Target, a DUF4176 domain-containing protein: MNNKKLLPLGSIIYLQEGTQKLMIVGRGVIFDDEETGEQVFADYMGVLYPLGLQTESTIFFQHENIDKVVFEGYSDEEEDRFLEIYNTWTKTLTVPRKVIK

Starting binder, a nanobody (VHH): QVQLQESGGGLVQPGGSLRLSCAASGFTFSKFDMYWVRQAPEKGLEWVSTIKAKDGTTYYKDSVKGRFTVSRDNAKNTLYLQMNSLKPEDAAQYYCAKILRVYFALFGILIEEMYRGQGTQVTVSS

Co-folded model of the target and the binder:
């Protein structure tokens, strides 16, 4: 049994084969795939670091797509409660995970 | 990169007609609903029309119903707005738009972000 340890908001990471840092600004999102138009799920919504939110700059990715964690964001007991709820909730999802690459 | 480029605006007299075009790239155009919105001076952005990707169903703001017709050509990645019987209150910068909807399902929160072009000006005066 695997407990996914989702990174906190504000974490800074590199994606596999990525050359730019991303900052995590959202988690547990459902959106329309730009290629297929179908609803898909992503663990993370990120923006380019240090630019932040820019027009058309939001990047969706899964925990498994992370290559390196540069900085782990703020975490407290509210984060711990969120992670328990998140891990239970993701088992009930009916939409496919977005495939990255 | 989502790219949207509007064209076809201009100056017309009341009762005149214009046809706006929007060239789209950076996404699979045929798979996404498309929108027309407009902004008059010192006013907020106003929804005008929607055309659905799945079945081509169209929706219109009440004040333009019967006068405006939205259409799309998926082979050319182009969205159109035919505007007939133009009135002074239709004068605005017109934008085509694609909506990114992000649903934080755990919290039941929907956030909508609009991608739009630079727009095309429609001016109605005698």
């Amino acid at each position: 049994m695997n407990n996914k340890k989702l990174l906190p908001l504000g974490s800074i990471i590199y994606l596999q084969e990525g050359t730019q840092k991303l900052m995590i600004v959202g988690r547990g999102v459902i959106f329309d795939d730009e290629e297929t138009g179908e609803q898909v799920f992503a663990d993370y919504m990120g923006v380019l670091y240090p630019l932040g939110l820019q027009t058309e700059s939001t990047i969706f990715f899964q925990h498994e797509n992370i290559d390196k964690v540069v900085f782990e964001g703020y975490s407290d007991e509210e984060e711990d409660r969120f992670l328990e709820i998140y891990n239970t909730w993701t088992k009930t999802l009916t939409v496919p995970r977005k495939v990255i690459k | 990169q989502v790219q949207l480029q509007e064209s076809g605006g201009g100056l017309v007299q009341p009762g005149g007609s214009l046809r706006l075009s929007c060239a789209a790239s950076g996404f699979t155009f045929s798979k996404f609903d498309m929108y027309w919105v407009r902004q008059a001076p010192e006013k907020g952005l106003e929804w005008v029309s929607t055309i659905k990707a799945k079945d081509g169903t169209t929706y219109y703001k009440d004040s333009v119903k019967g006068r405006f017709t939205v259409s799309r050509d998926n082979a050319k990645n182009t969205l159109y707005l035919q505007m007939n019987s133009l009135k002074p209150e239709d004068a605005a910068q017109y934008y085509c738009a694609k909506i990114l909807r992000v649903y934080f399902a755990l919290f039941g929160i929907l956030i909508e972000e609009m991608y739009r072009g630079q727009g095309t000006q429609v001016t109605v005066s005698s």

The site combined a strand running through target V29, I30 and F31, with M45 and F60 nearby; a hydrophobic helical face made of F82, I85, Y86 and W89; and an acidic stretch from D32 into the loop around E35. The binder's CDR3 covered the strand and helix and reached a separate loop at target E56, while CDR1 lay against the acidic stretch. Residues are numbered sequentially along each chain, not by an antibody scheme. All structures and outcomes here were computed, and none came from an assay. Each step made one change to the best design so far, called the parent sequence.

The first step, Y115I in CDR3, came out ahead in the prediction. The tyrosine had rested against target E56, and isoleucine did the same, so the contacts did not explain the gain. A compact aliphatic side chain may simply have fitted beside that loop more easily than a large ring with a hydroxyl. I115 was carried forward.

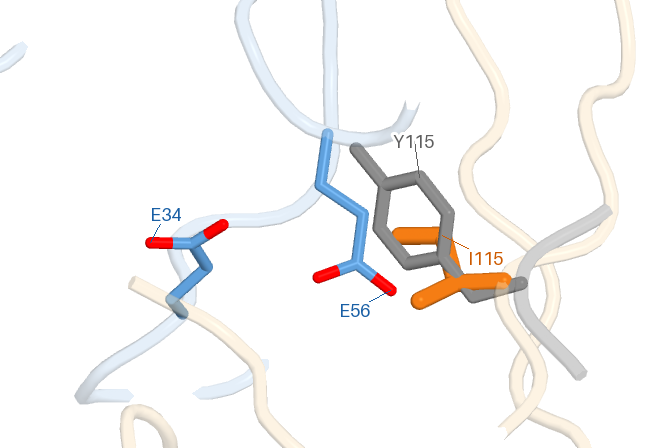
Y115I near target E34 and E56, with the old side chain in gray, the new one in orange and target residues in blue. In every panel, a dashed line is a polar contact in that particular model; a bond that most other predictions lack is treated as absent in the text.

With K31T, in CDR1, the modelled interface deteriorated. Both lysine and threonine touched target T36, and the variant even gained a salt bridge between binder R101 and target D32. One plausible cost was the loss of a positive charge near target E34 and E35, since opposite charges attract even without forming a direct pair. The parent sequence kept K31.

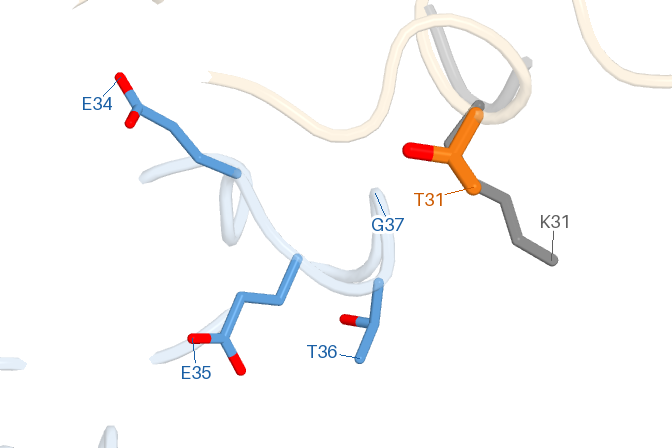
K31T beside target E34, E35, T36 and G37.

Y103A, in CDR3, made the design less likely to bind, by the model. The tyrosine had lain against target I30 while the two residues' backbones shared a hydrogen bond. The alanine variant could not be placed on the target with confidence, so there were no new contacts to compare. Alanine has the same backbone groups, which suggests that the side chain had helped hold this part of the loop against the strand. The change was dropped.

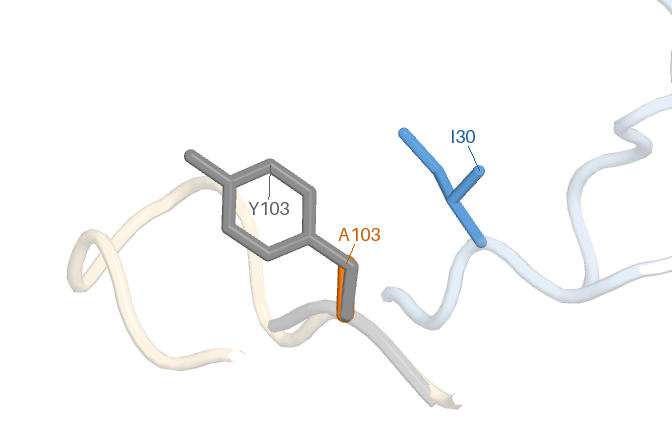
Y103A next to target I30.

Further along CDR3, A105P improved the modelled interface. Alanine had touched only target W89, whereas proline reached both W89 on the helix and I30 on the strand. Its ring offers more nonpolar surface and often sits well against tryptophan. It also restricts the backbone, so the gain could have come from better packing, a steadier loop or both. P105 joined I115 in the parent sequence.

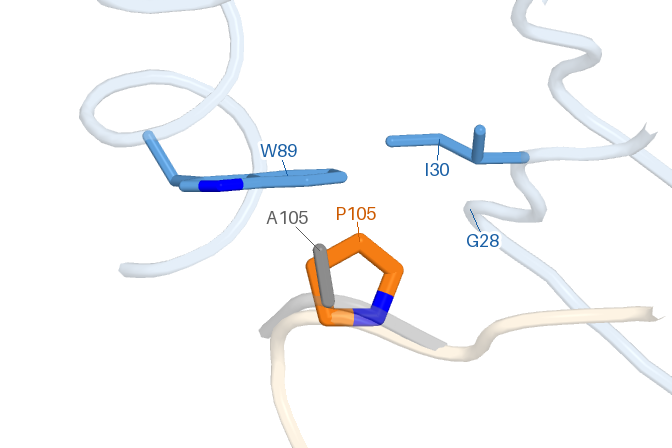
A105P with target G28, I30 and W89.

The neighbouring change L106W came out behind in the prediction. In the parent sequence, leucine sat against target F82, Y86 and W89. Tryptophan kept those and added I85, and binder L100 picked up target F60, but binder F107 lost its contact with target F82. The bulky indole may have crowded its neighbour off the helix, so touching more of the target at one position did not mean a better fit overall. L106 stayed.

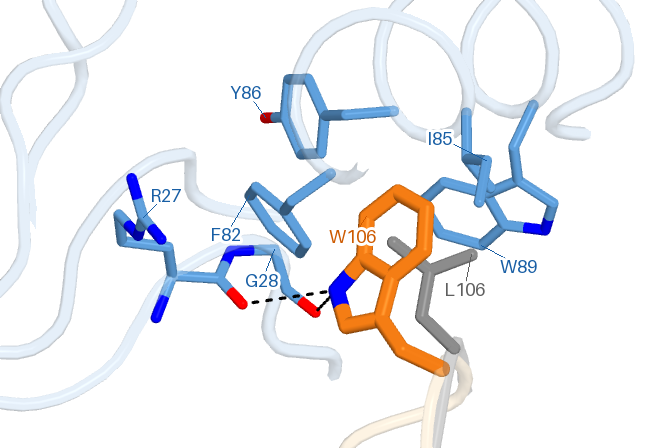
L106W among target F82, I85, Y86 and W89, with R27 and G28 also drawn.

Y103I left the prediction about where it was. Isoleucine preserved the backbone hydrogen bond with target I30, although it gave up the tyrosine's packing against that residue. Read alongside the alanine variant, this suggested that the aromatic ring was dispensable as long as the backbone pairing held. Isoleucine's branched side chain favors an extended backbone and may have supported that pairing. With no gain, the parent sequence retained Y103.

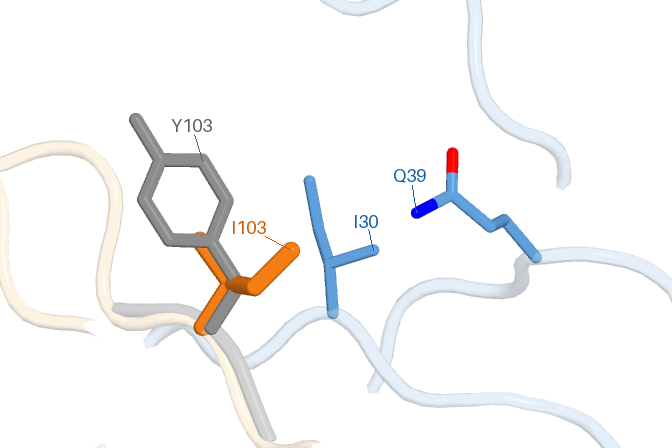
Y103I with target I30 and Q39.

R101N, also in CDR3, made no real difference to predicted binding. In this parent sequence the arginine only grazed target I30, F31 and D32, and asparagine did likewise, while binder L100 gained a contact with target F60. The arginine's salt bridge to D32, present in the starting design, had come and gone between variants, so it was probably not a major anchor. The change was not kept.

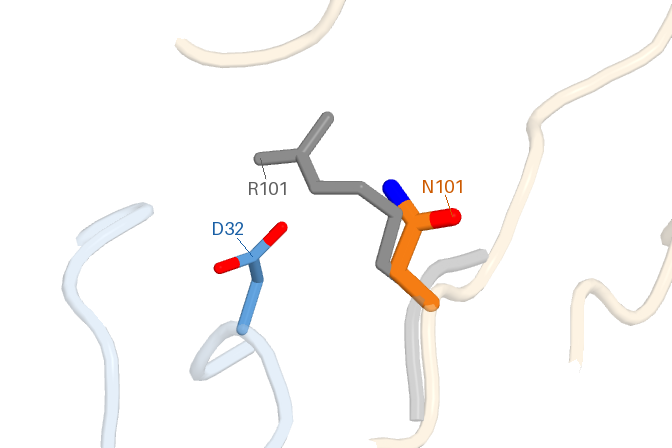
R101N near target D32.

After F107P, the design was less likely to bind, by the model. This CDR3 phenylalanine had leaned on target F82, and proline made no lasting contact with the target. Losing an aromatic partner for the helix was the simplest explanation, though proline may also have bent the loop unfavorably. The residue that had helped at position 105 thus did not transfer to a spot just along the chain, and F107 remained.

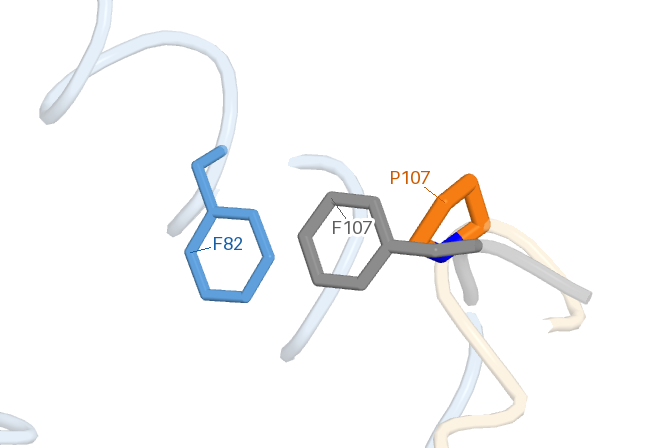
F107P beside target F82.

L106F finished about level with the parent sequence in the prediction. Like tryptophan, phenylalanine added target I85 to the leucine's contacts with F82, Y86 and W89, but this time binder F107 held its place on the helix. The surface seemed to have room for the smaller ring without rewarding it, and leucine was retained.

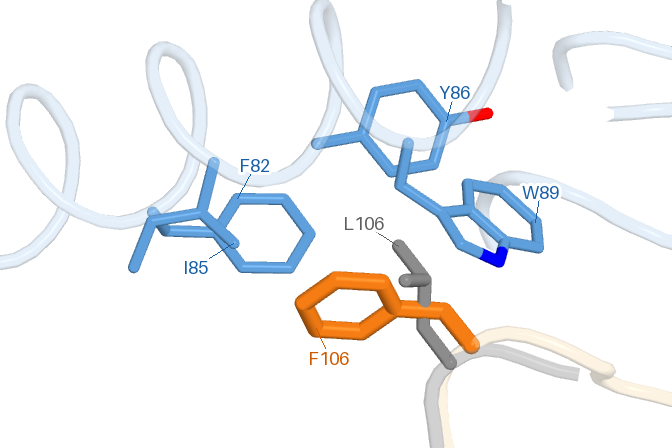
L106F against target F82, I85, Y86 and W89.

Back in CDR1, K31H fell behind in the prediction. Histidine kept the lysine's contact with target T36 and added hydrogen bonds to the backbone of E35 and T36, while binder F32 lost its contact with target D32. Histidine is mostly uncharged at neutral pH, so both replacements tried here removed a positive charge beside an acidic loop. That shared loss may have mattered more than the new hydrogen bonds. K31 stayed in place.

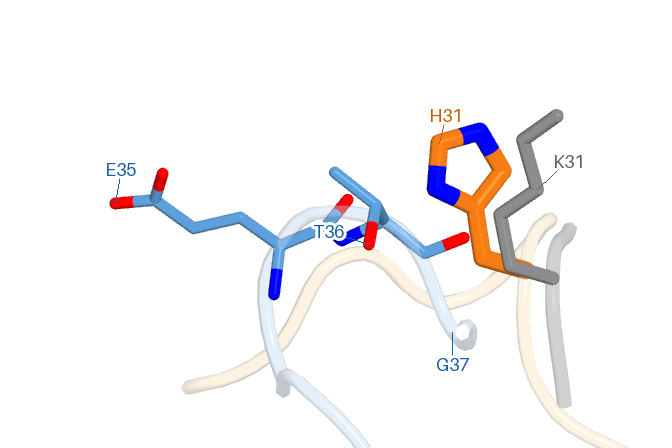
K31H with target E35, T36 and G37.

The modelled interface also deteriorated with F32H, at the next CDR1 position. Phenylalanine had spread across target D32, E34 and G37. Histidine formed hydrogen bonds to the backbone of D33 and E34 but packed only against E34. Even on this polar stretch, broad coverage by a nonpolar ring appeared to be worth more, perhaps because polar groups must give up their bonds to water before bonding to each other. The parent sequence kept F32.

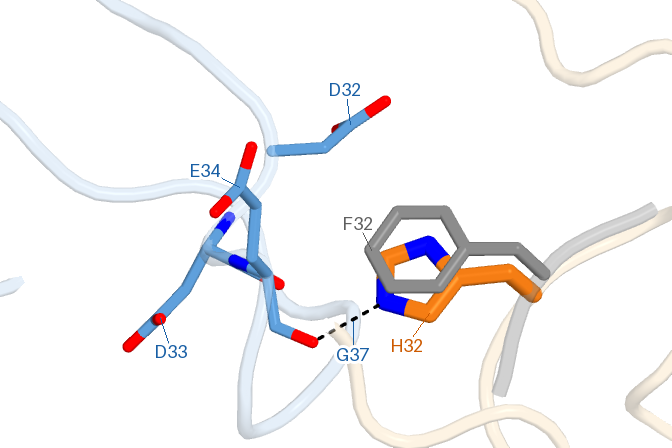
F32H among target D32, D33, E34 and G37.

L106M was about as likely to bind as the parent sequence, by the model. Methionine covered target F82, Y86 and W89 as leucine had and also reached I85, while binder F104 lost touch with target M45. Leucine, phenylalanine and methionine therefore looked interchangeable on this helical face, with only the larger tryptophan penalized. The change was not carried forward.

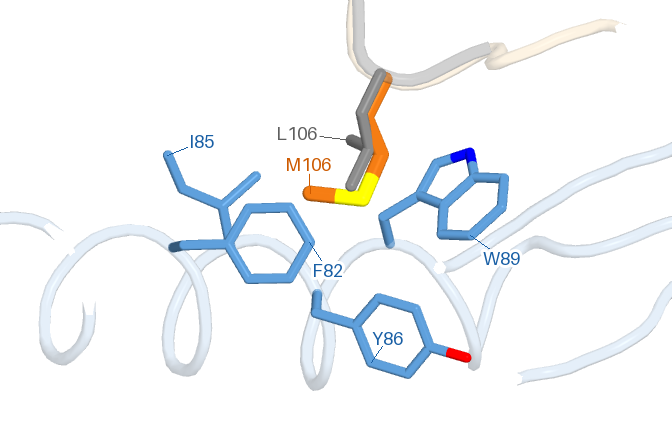
L106M facing target F82, I85, Y86 and W89.

I115V left the modelled interface neither better nor worse. Valine, one carbon smaller, rested on target E56 just as isoleucine had. This fitted the idea that the position suited a compact, branched side chain better than tyrosine, without depending on its exact length. I115 was retained.

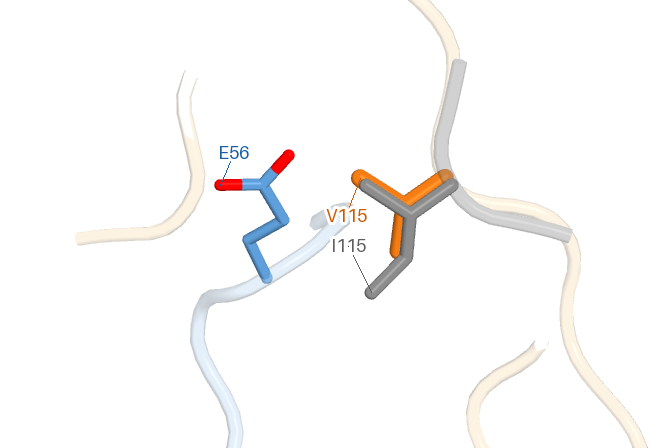
I115V next to target E56.

E113L, in the same part of CDR3, came out far ahead in the prediction. Glutamate had made no stable contact with the target, whereas leucine settled against T55. The effects spread along the binder's loop: M114 gained a backbone hydrogen bond to target T55, L100 met target F60, and V102 met target M45 as F104 let go of it. Removing a negative charge near target E56 may have eased repulsion, and the nonpolar replacement may have helped seat CDR3 as a whole. L113 entered the parent sequence.

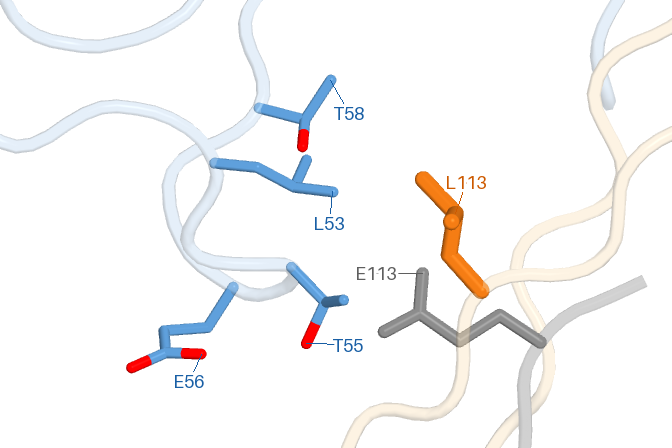
E113L with target L53, T55, E56 and T58.

Next door, M114L produced essentially no change in the prediction. Methionine had bonded to target T55 through its backbone, and leucine made the same hydrogen bond. A main-chain contact would be expected to survive a swap between similar nonpolar side chains. The parent sequence kept M114.

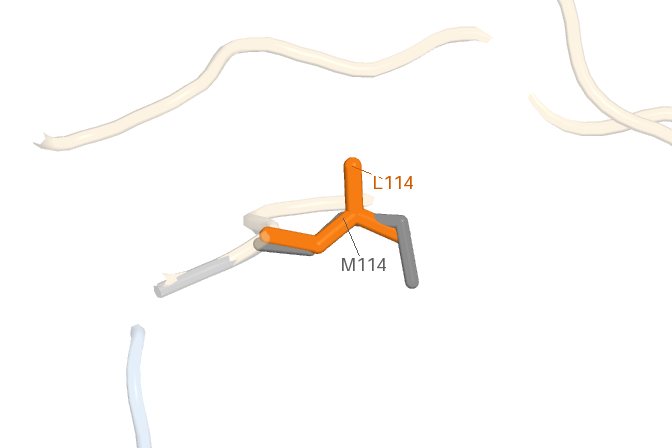
M114L, with no target residue close enough to be drawn.

L113Q made binding less likely, by the model. Leucine's packing against target T55 disappeared, and glutamine only brushed L53 and T58. Binder I115 also lost a contact it had with T55, while F104 returned to target M45. Glutamine resembles the original glutamate without the charge, so this suggested that charge removal alone did not account for leucine's advantage and that its nonpolar packing mattered. L113 stayed.

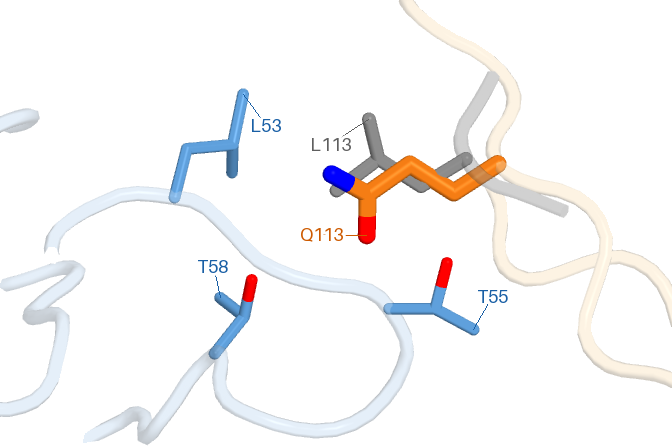
L113Q near target L53, T55 and T58.

The best design of the series carried A105P, E113L and Y115I. It came out far ahead of the starting design in the prediction, and its interface was modelled with confidence.

Its sequence: QVQLQESGGGLVQPGGSLRLSCAASGFTFSKFDMYWVRQAPEKGLEWVSTIKAKDGTTYYKDSVKGRFTVSRDNAKNTLYLQMNSLKPEDAAQYYCAKILRVYFPLFGILIELMIRGQGTQVTVSS

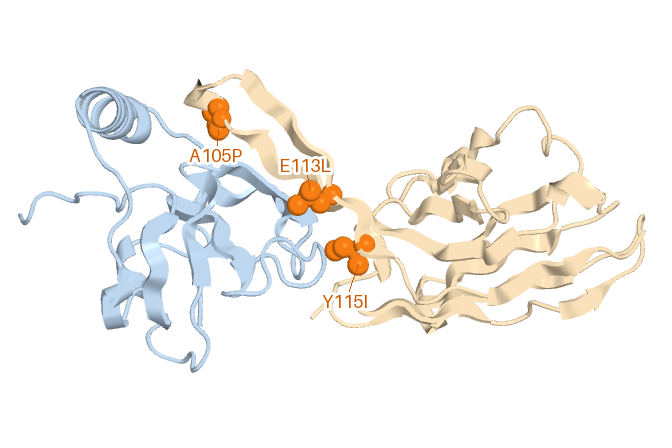
The whole final complex, with the target in pale blue, the binder in pale orange and the side chains that differ from the start as orange spheres.

Against this target, the predictions favored a largely hydrophobic CDR3 spanning the strand, the helix and the loop at target T55 and E56. At that loop they preferred leucine at binder position 113, the largest gain seen, and isoleucine or valine at 115, while 114 contributed through its backbone and accepted methionine or leucine. At the helix they favored proline at 105, leucine, methionine or phenylalanine at 106, and phenylalanine at 107. Along the strand, position 103 needed a residue that maintained the backbone pairing with target I30, as tyrosine and isoleucine did. Binder L100, V102 and F104 supplied further nonpolar contacts but were never varied, and R101 could become asparagine at no apparent cost.

In CDR1, where the unvaried T28 hydrogen-bonded to the backbone of the target's acidic loop, the predictions favored a positively charged lysine at 31 and a nonpolar phenylalanine at 32, even over replacements that added hydrogen bonds. The choices to avoid, by the model, were threonine or histidine at 31, histidine at 32, alanine at 103, tryptophan at 106, proline at 107, tyrosine at 115, and an acidic or polar side chain such as glutamate or glutamine at 113.